The binder, an antibody Fv, covered a patch of inorganic pyrophosphatase from the Terrabacteria group where a helix, strands and loops brought hydrophobic and polar side chains together. All structures and binding effects were computed rather than measured, and may be mistaken.

Target: MNKRYWNFLNKLINEHPIVIDRPAGSHHPDFDDLVYPLDYGYLEGTYSMDGGGIDIWMGKSNQNTISGVLCIIDLKKSDSEIKIVFSCNDEEIKNLKEFHNSFSQAAIWIENPNL

Starting design: VH: EVQLQQSGAELVKPGASVKLSCTASGFDITDYAMHWVKQRPEQGLEWIGRIDPERGETKYDPKFQGKATITADTSSNTAYLQLSSLTSEDTAVYYCARGHVMDYWGQGTTLTVSS VL: DIVLTQSQKFMSTSVGDRVSVTCKASQNIYIFLAWYQQKPGQSPKALIYSASLRYSGVPDRFTGSGSGTDFTLTISNVQSEDLAEYFCQQAFNSLATFGGGTKLEIK

Here is the predicted structure of the unmutated complex.
Amino acid sequence: MNKRYWNFLNKLINEHPIVIDRPAGSHHPDFDDLVYPLDYGYLEGTYSMDGGGIDIWMGKSNQNTISGVLCIIDLKKSDSEIKIVFSCNDEEIKNLKEFHNSFSQAAIWIENPNL
Amino acid sequence: EVQLQQSGAELVKPGASVKLSCTASGFDITDYAMHWVKQRPEQGLEWIGRIDPERGETKYDPKFQGKATITADTSSNTAYLQLSSLTSEDTAVYYCARGHVMDYWGQGTTLTVSS
Amino acid sequence: DIVLTQSQKFMSTSVGDRVSVTCKASQNIYIFLAWYQQKPGQSPKALIYSASLRYSGVPDRFTGSGSGTDFTLTISNVQSEDLAEYFCQQAFNSLATFGGGTKLEIK
Repeated sequence: MNKRYWNFLNKLINEHPIVIDRPAGSHHPDFDDLVYPLDYGYLEGTYSMDGGGIDIWMGKSNQNTISGVLCIIDLKKSDSEIKIVFSCNDEEIKNLKEFHNSFSQAAIWIENPNL
Repeated sequence: EVQLQQSGAELVKPGASVKLSCTASGFDITDYAMHWVKQRPEQGLEWIGRIDPERGETKYDPKFQGKATITADTSSNTAYLQLSSLTSEDTAVYYCARGHVMDYWGQGTTLTVSS
Repeated sequence: DIVLTQSQKFMSTSVGDRVSVTCKASQNIYIFLAWYQQKPGQSPKALIYSASLRYSGVPDRFTGSGSGTDFTLTISNVQSEDLAEYFCQQAFNSLATFGGGTKLEIK
């Protein structure tokens, strides 16, 4: 049963272009002190609650697969969403958890069980 | 069975326009991006562009901006490539292909531009 | 824009040999690279996606490898029917670009 979700997520990544719109080292548009620790973007041609594409973090590890997902509640926006985490090692994942557990956001991490 | 059936060979004069077709069977084109690829004699593959038939959104290689127009008719399950202001450089085989990773290709349409 | 370079335009080999076709990307594309085979007079046929995943029906003598900027298609135990041109294509962003192709000749 868990395999179906992760299989669909793999298909989604393979079937959609990746657009990086927040390169590593760039500043968050709302919180200038918050810096993106990794390349961040979205899957073009996919849809989320705000009408934009499904978001993805691109890691620098040699894992070359989906590491997991972050499930986020944002109290400022009054919304929830997932963010795909691709090719990240443990230190990168830790940094993304810290990024999404600051300011108005809280997140839980769900590891890909097929690693 | 997935098939992409392309329209027949065209012989046209310089300065004319032509519209090539690619009819899908075995799937709904609203579920996939539809791509067009050019191959001149004894040359490699050149990506022209693609359409997302569900939304009508297109992307083109800059070399083909203004030369090529990609459209789709979802009721006939058909994608189209229109080429304008034809020159001898447009003489080529034109392929359609399905999906971001181009897993299925049409048989090709030969276009000859000759005075 | 992402440029793919296949440095070898032509390669010659014999039945039973092992040959490697290379593709170099101008920037990191992770694993989002595909390989295509085009036999003389035919349409391209998809072989590999995501750098190393074979499509159904593709013989296991075709192996894709690499990540980042350097990718390889390896054909082991080359057969006479492998006479074709081989193209890489990046599937990372929305501008699907192809490598220049590598023609494989069988002696």

Numbering is sequential along each chain. Binder residues are marked VH or VL, and unmarked residues are the target's.

Initially, VL CDR-L1 and CDR-L3 covered Ile13, Ile18, Met58 and Phe86, while VH CDR-H3 lay along Glu15 to Pro17. VH Arg50 and VH Lys59 formed salt bridges with Glu44. Each mutant was built on and compared with the reference, the best design so far.

## Mutant 1: VL Y30S

VL Y30S sharply reduced predicted binding. In CDR-L1, the tyrosine had rested against Met58 and Phe86, whereas serine only grazed them and Asn64. It was probably too short to cover this hydrophobic surface. The starting design remained the reference.

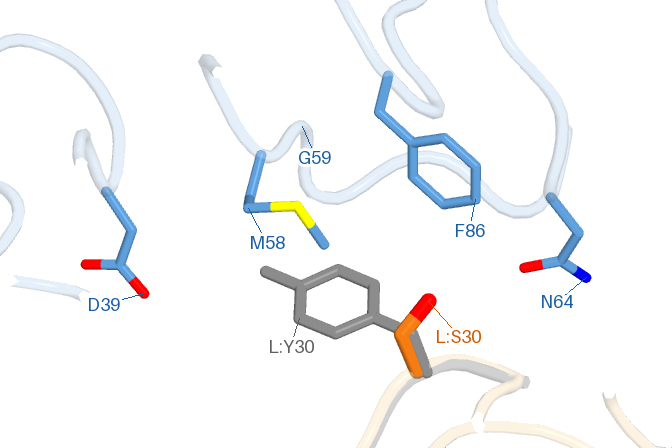
VL Y30S near Asp39, Met58 and Phe86, with the old side chain gray, the new one orange and target residues blue. Dashes in these pictures mark polar contacts in a single prediction; the discussion ignores those that don't recur across predictions.

## Mutant 2: VH H100L and VL N93A

Together, VH H100L and VL N93A improved predicted binding, and both were carried forward. In CDR-H3, leucine kept the histidine's contacts with Glu15, His16 and Pro17 and added a backbone hydrogen bond to Glu15. In CDR-L3, alanine skimmed Pro17 and Ile18, as asparagine had. The visible gain lay at VH 100, but neither change was tested alone.

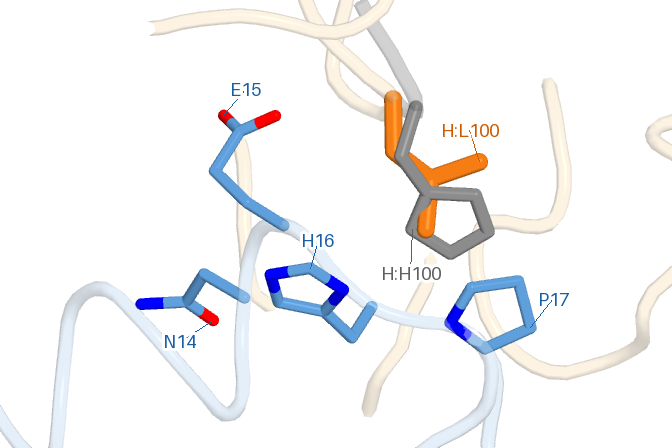
VH H100L beside Glu15, His16 and Pro17.

## Mutant 3: VL Y30N and VL Y49T

Combining VL Y30N with VL Y49T was predicted to diminish binding greatly, and both were dropped. In the new reference, VL Tyr30 touched Met58 and hydrogen-bonded to Asp39, while framework VL Tyr49 leaned on Asn14. The mutant could not be placed reliably on the target. Shorter side chains may have lost both footholds, though the blame could not be divided.

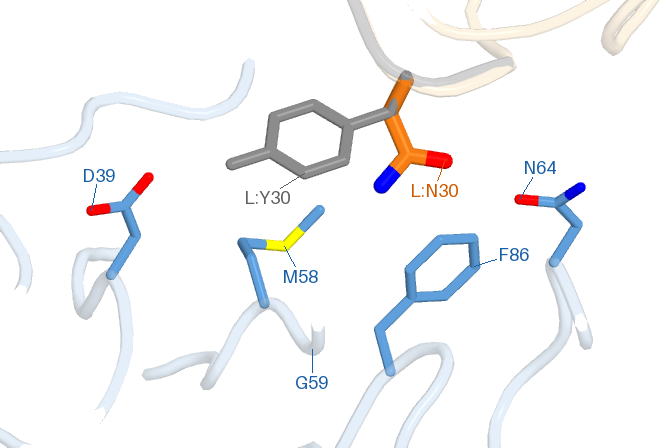
VL Y30N, overlaid on the reference pose, near Asp39, Met58 and Phe86.

## Mutant 4: VH R55L and VL S94N

With VH R55L and VL S94N, predicted binding was much reduced, so the reference stood. VH Arg55 in CDR-H2 had lain against Tyr47, and VL Ser94 in CDR-L3 had hydrogen-bonded to Glu44. The mutant's binding mode was too uncertain to read. Losing arginine's reach or serine's compact hydroxyl could each have mattered.

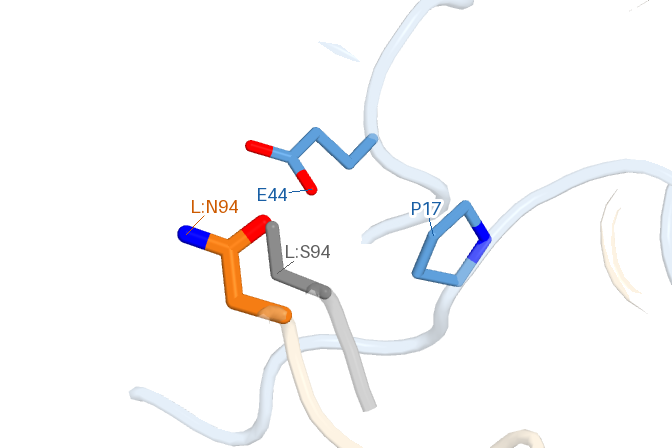
VL S94N with Pro17 and Glu44.

## Mutant 5: VL F92L

VL F92L strongly reduced predicted binding and was discarded. Like phenylalanine, leucine contacted Ile18 and formed a main-chain hydrogen bond with it. Nearby, VL Ser94 traded its bond to Glu44 for contact with Pro17, and VL Phe32 reached Met58. The flat ring may have fitted better, but these modest shifts did not explain so large a loss.

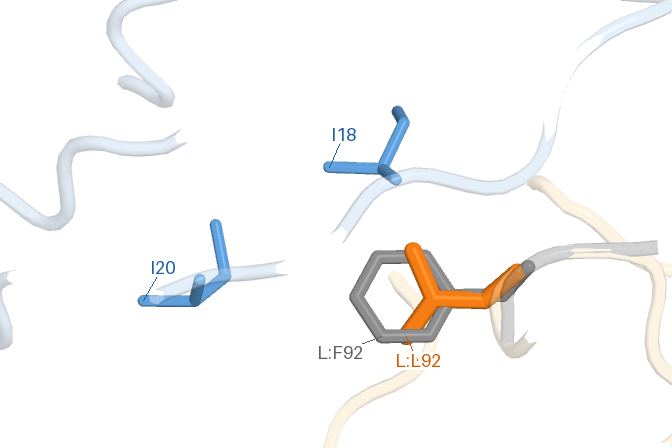
VL F92L beside Ile18 and Ile20.

## Mutant 6: VL I31F

VL I31F was predicted to boost binding, and this mutant became the reference. The CDR-L1 isoleucine had touched Asn64 and Phe86, and phenylalanine extended the contact to Asn62 and Gln63. VL Ser50 switched its hydrogen bonding from Asn14 to Asn64, and framework VL Ser67 bonded to Asn62. The broader ring probably helped seat VL against this loop.

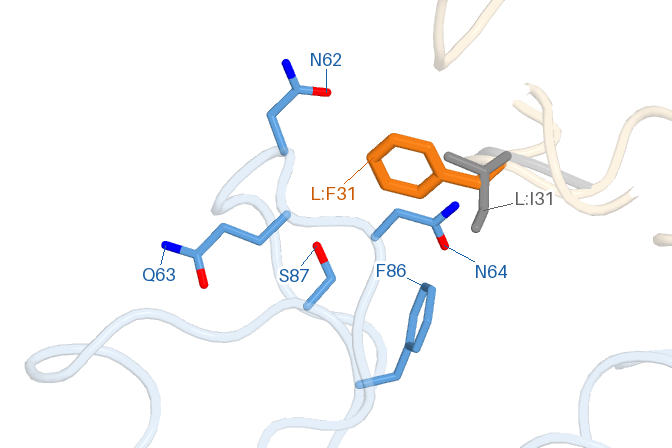
VL I31F among Asn62, Gln63, Asn64 and Phe86.

## Mutant 7: VH V101R and VL F32Y

The pair VH V101R and VL F32Y left predicted binding greatly reduced and was not kept. VH Val101 in CDR-H3 had touched Asn14, and VL Phe32 in CDR-L1 had nestled among Ile13, Ile18 and Phe86. No trustworthy arrangement emerged for the mutant. Arginine may have crowded the helix, or the tyrosine hydroxyl may have been buried without a partner.

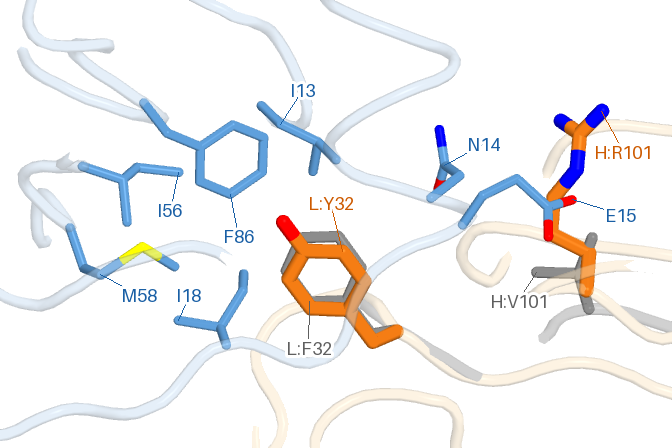
VL F32Y and VH V101R, overlaid on the reference pose, near Ile13, Asn14, Ile18 and Phe86.

## Mutant 8: VL F31T

Predicted binding was reduced by VL F31T, so phenylalanine stayed. Threonine touched and hydrogen-bonded to Asn64 but gave up Asn62, Gln63 and Phe86. VL Ser50 also lost a bond to Asn64 and returned to Asn14. Even beside a polar loop, a new hydrogen bond apparently did not make up for the ring's coverage.

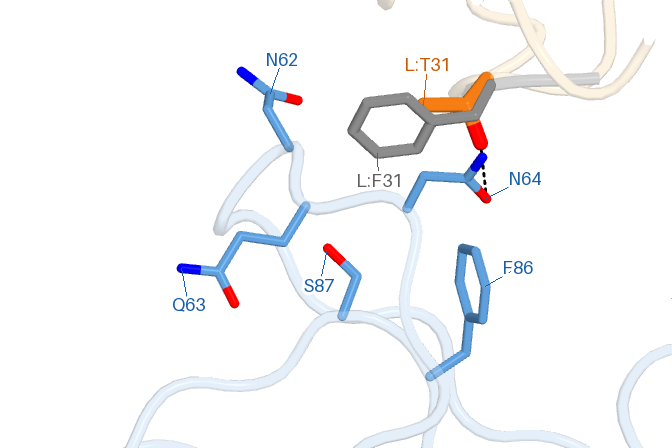
VL F31T with Asn62, Gln63, Asn64 and Phe86.

## Mutant 9: VH L100N and VH V101T

VH L100N with VH V101T left predicted binding essentially unchanged, and neither was adopted. Asparagine retained leucine's backbone bond to Glu15 and its contacts with Glu15 and Pro17, but lost His16. Threonine, similar in shape to valine, still touched Asn14 and added a hydrogen bond to Glu15. This stretch seemed to tolerate modest polar residues, though opposing effects may have cancelled.

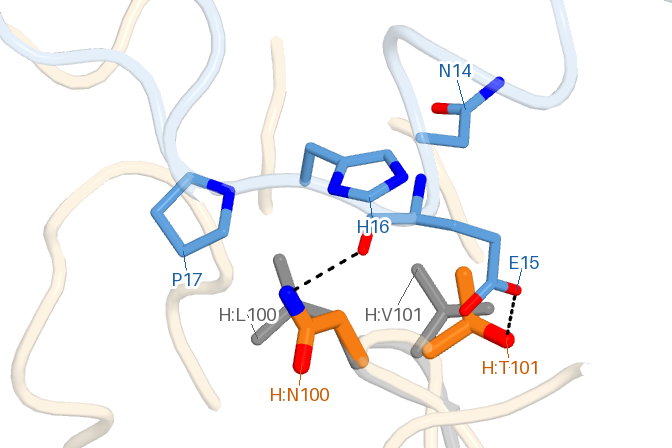
VH L100N and VH V101T along Asn14, Glu15, His16 and Pro17.

## Mutant 10: VL S50R

VL S50R improved predicted binding and joined the reference. The CDR-L2 serine had hydrogen-bonded only to Asn64. Arginine kept that partner, engaged its backbone too, and reached Asn10 and Asn14 on the helix. VL Ser52 also gained a bond to Asn64. A long side chain rich in hydrogen-bond donors likely suited these asparagines because it could bridge helix and loop.

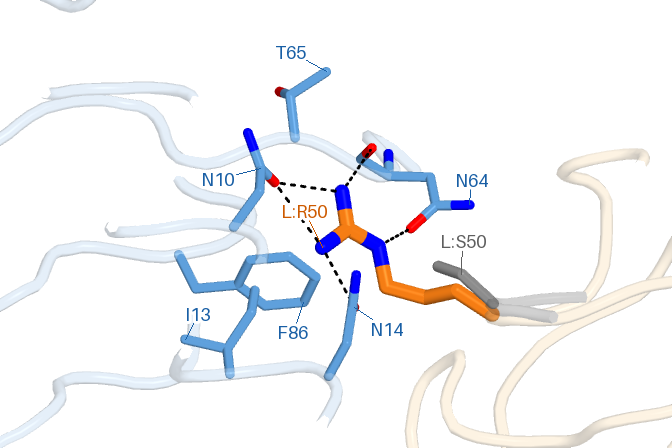
VL S50R with Asn10, Asn14 and Asn64.

## Mutant 11: VL F31N and VL Y49E

VL F31N plus VL Y49E was predicted to diminish binding severely, and the reference was retained. Of the phenylalanine's partners, asparagine kept only Asn64, while glutamate scarcely met Asn14, where tyrosine had rested. Farther away, VH Tyr32 lost contact with Lys11 and VH Arg55 lost a hydrogen bond to Tyr47. The shrunken contact at VL 31 echoed mutant 8, but either change could have contributed.

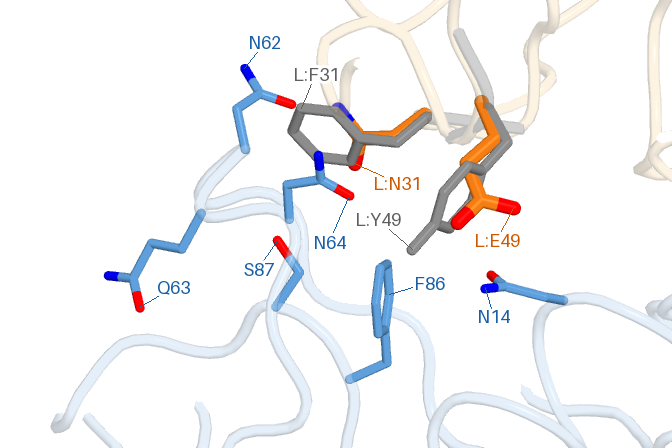
VL F31N and VL Y49E near Asn14, Asn62, Asn64 and Phe86.

## Mutant 12: VL F32D

After VL F32D, predicted binding was drastically reduced, and the change was set aside. Phenylalanine had contacted Ile13, Ile18 and Phe86, but aspartate only brushed Ile18. VH Val101 also came away from Asn14. A short, charged side chain presumably left this hydrophobic cluster uncovered and was costly to shield from water.

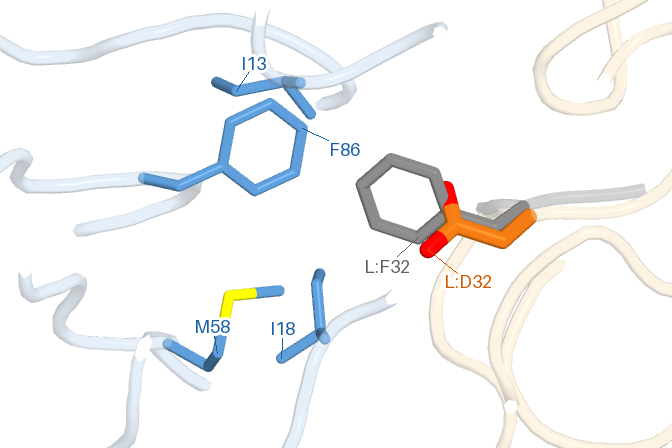
VL F32D facing Ile13, Ile18 and Phe86.

## Mutant 13: VL Y30H

Predicted binding was about unchanged by VL Y30H, and tyrosine was kept. Histidine stayed against Met58 without the hydrogen bond to Asp39. Elsewhere, VL Arg50 gained contact with Ile13 and VL Ser67 lost its bond to Asn62. Set beside the serine mutant, this suggested that a ring over Met58 mattered more than the Asp39 bond.

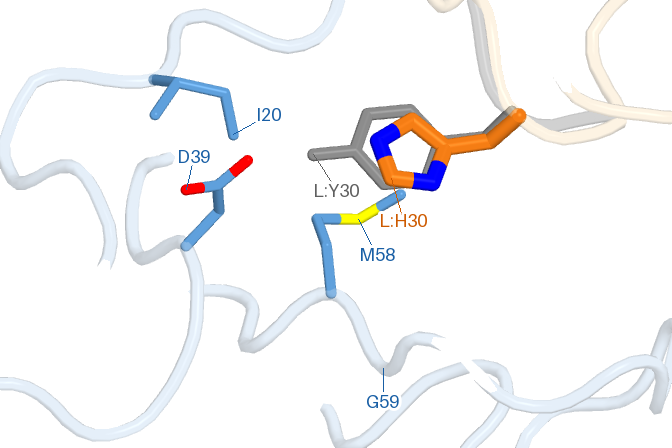
VL Y30H beside Asp39 and Met58.

## Mutant 14: VH V101I

VH V101I made no appreciable difference to predicted binding, so valine remained. Isoleucine touched Asn14 just as valine had, and VH Arg55 lost its hydrogen bond to Tyr47. The extra carbon seemed to fit but found no new partner.

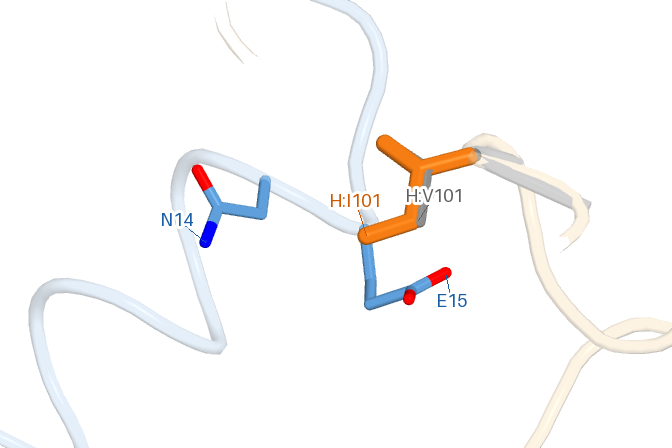
VH V101I next to Asn14 and Glu15.

## Mutant 15: VL F92R

VL F92R reduced predicted binding and was not carried forward. Arginine preserved the main-chain bond with Ile18 but replaced the ring's nonpolar contact with a hydrogen bond to that residue's backbone. VH Tyr32 lost its hold on Lys11, and the salt bridge from VH Arg50 to Glu44 disappeared. Since leucine had also fared poorly, the ring's shape probably counted for more than hydrophobicity alone.

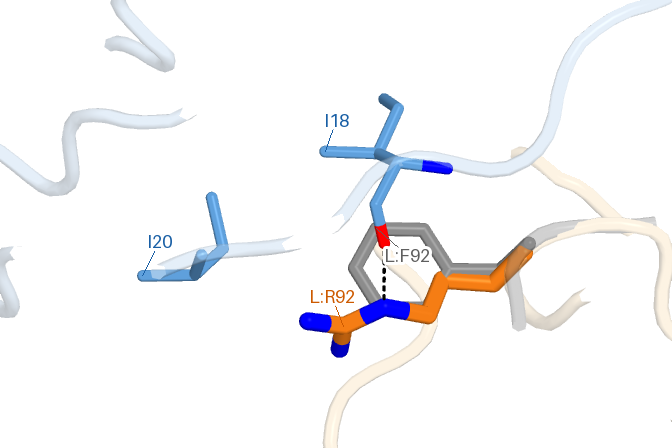
VL F92R beside Ile18 and Ile20.

## The final design

The best design was mutant 10, which carried VH H100L and VL I31F, S50R and N93A. Its predicted binding was much improved over the start, and its interface was modelled with confidence.

Final design: VH: EVQLQQSGAELVKPGASVKLSCTASGFDITDYAMHWVKQRPEQGLEWIGRIDPERGETKYDPKFQGKATITADTSSNTAYLQLSSLTSEDTAVYYCARGLVMDYWGQGTTLTVSS VL: DIVLTQSQKFMSTSVGDRVSVTCKASQNIYFFLAWYQQKPGQSPKALIYRASLRYSGVPDRFTGSGSGTDFTLTISNVQSEDLAEYFCQQAFASLATFGGGTKLEIK

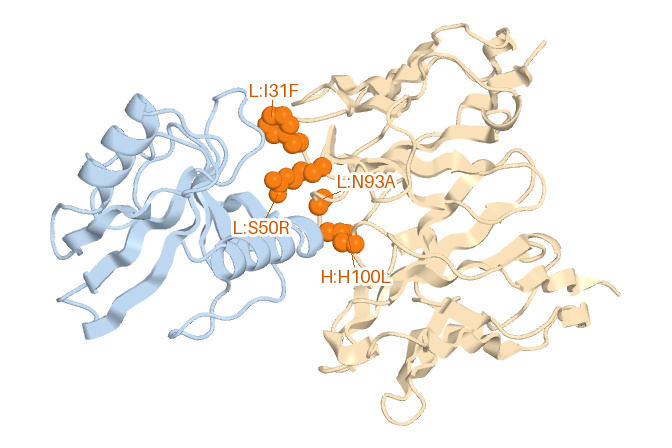
The final complex, with the target pale blue, the binder pale orange and side chains that differ from the start as orange spheres.

## What the target wanted

The predictions favored aromatic rings over the hydrophobic patch: phenylalanine at VL 32 against Ile13, Ile18 and Phe86, phenylalanine at VL 92 on Ile18, and tyrosine or histidine at VL 30 on Met58. At VL 31, phenylalanine did best, spanning Phe86 and the Asn62 to Asn64 loop. The neighboring Asn10, Asn14 and Asn64 were well served by a long hydrogen-bond donor, arginine, at VL 50.

CDR-H3 appeared more permissive. Leucine at VH 100 with valine or isoleucine at VH 101 fared about as well as asparagine with threonine. The final model also retained VL Tyr49 at Asn14, VH Tyr32 at Lys11, VH Arg55 at Tyr47, and VH Arg50 and VL Ser94 at Glu44, although none was tested alone.

The predictions argued against small polar residues at VL 30 and 31, aspartate at VL 32, and leucine or arginine at VL 92. Hydrogen bonds were favored when they added to the aromatic contacts, but did not compensate for losing the ring at VL 31 or 92.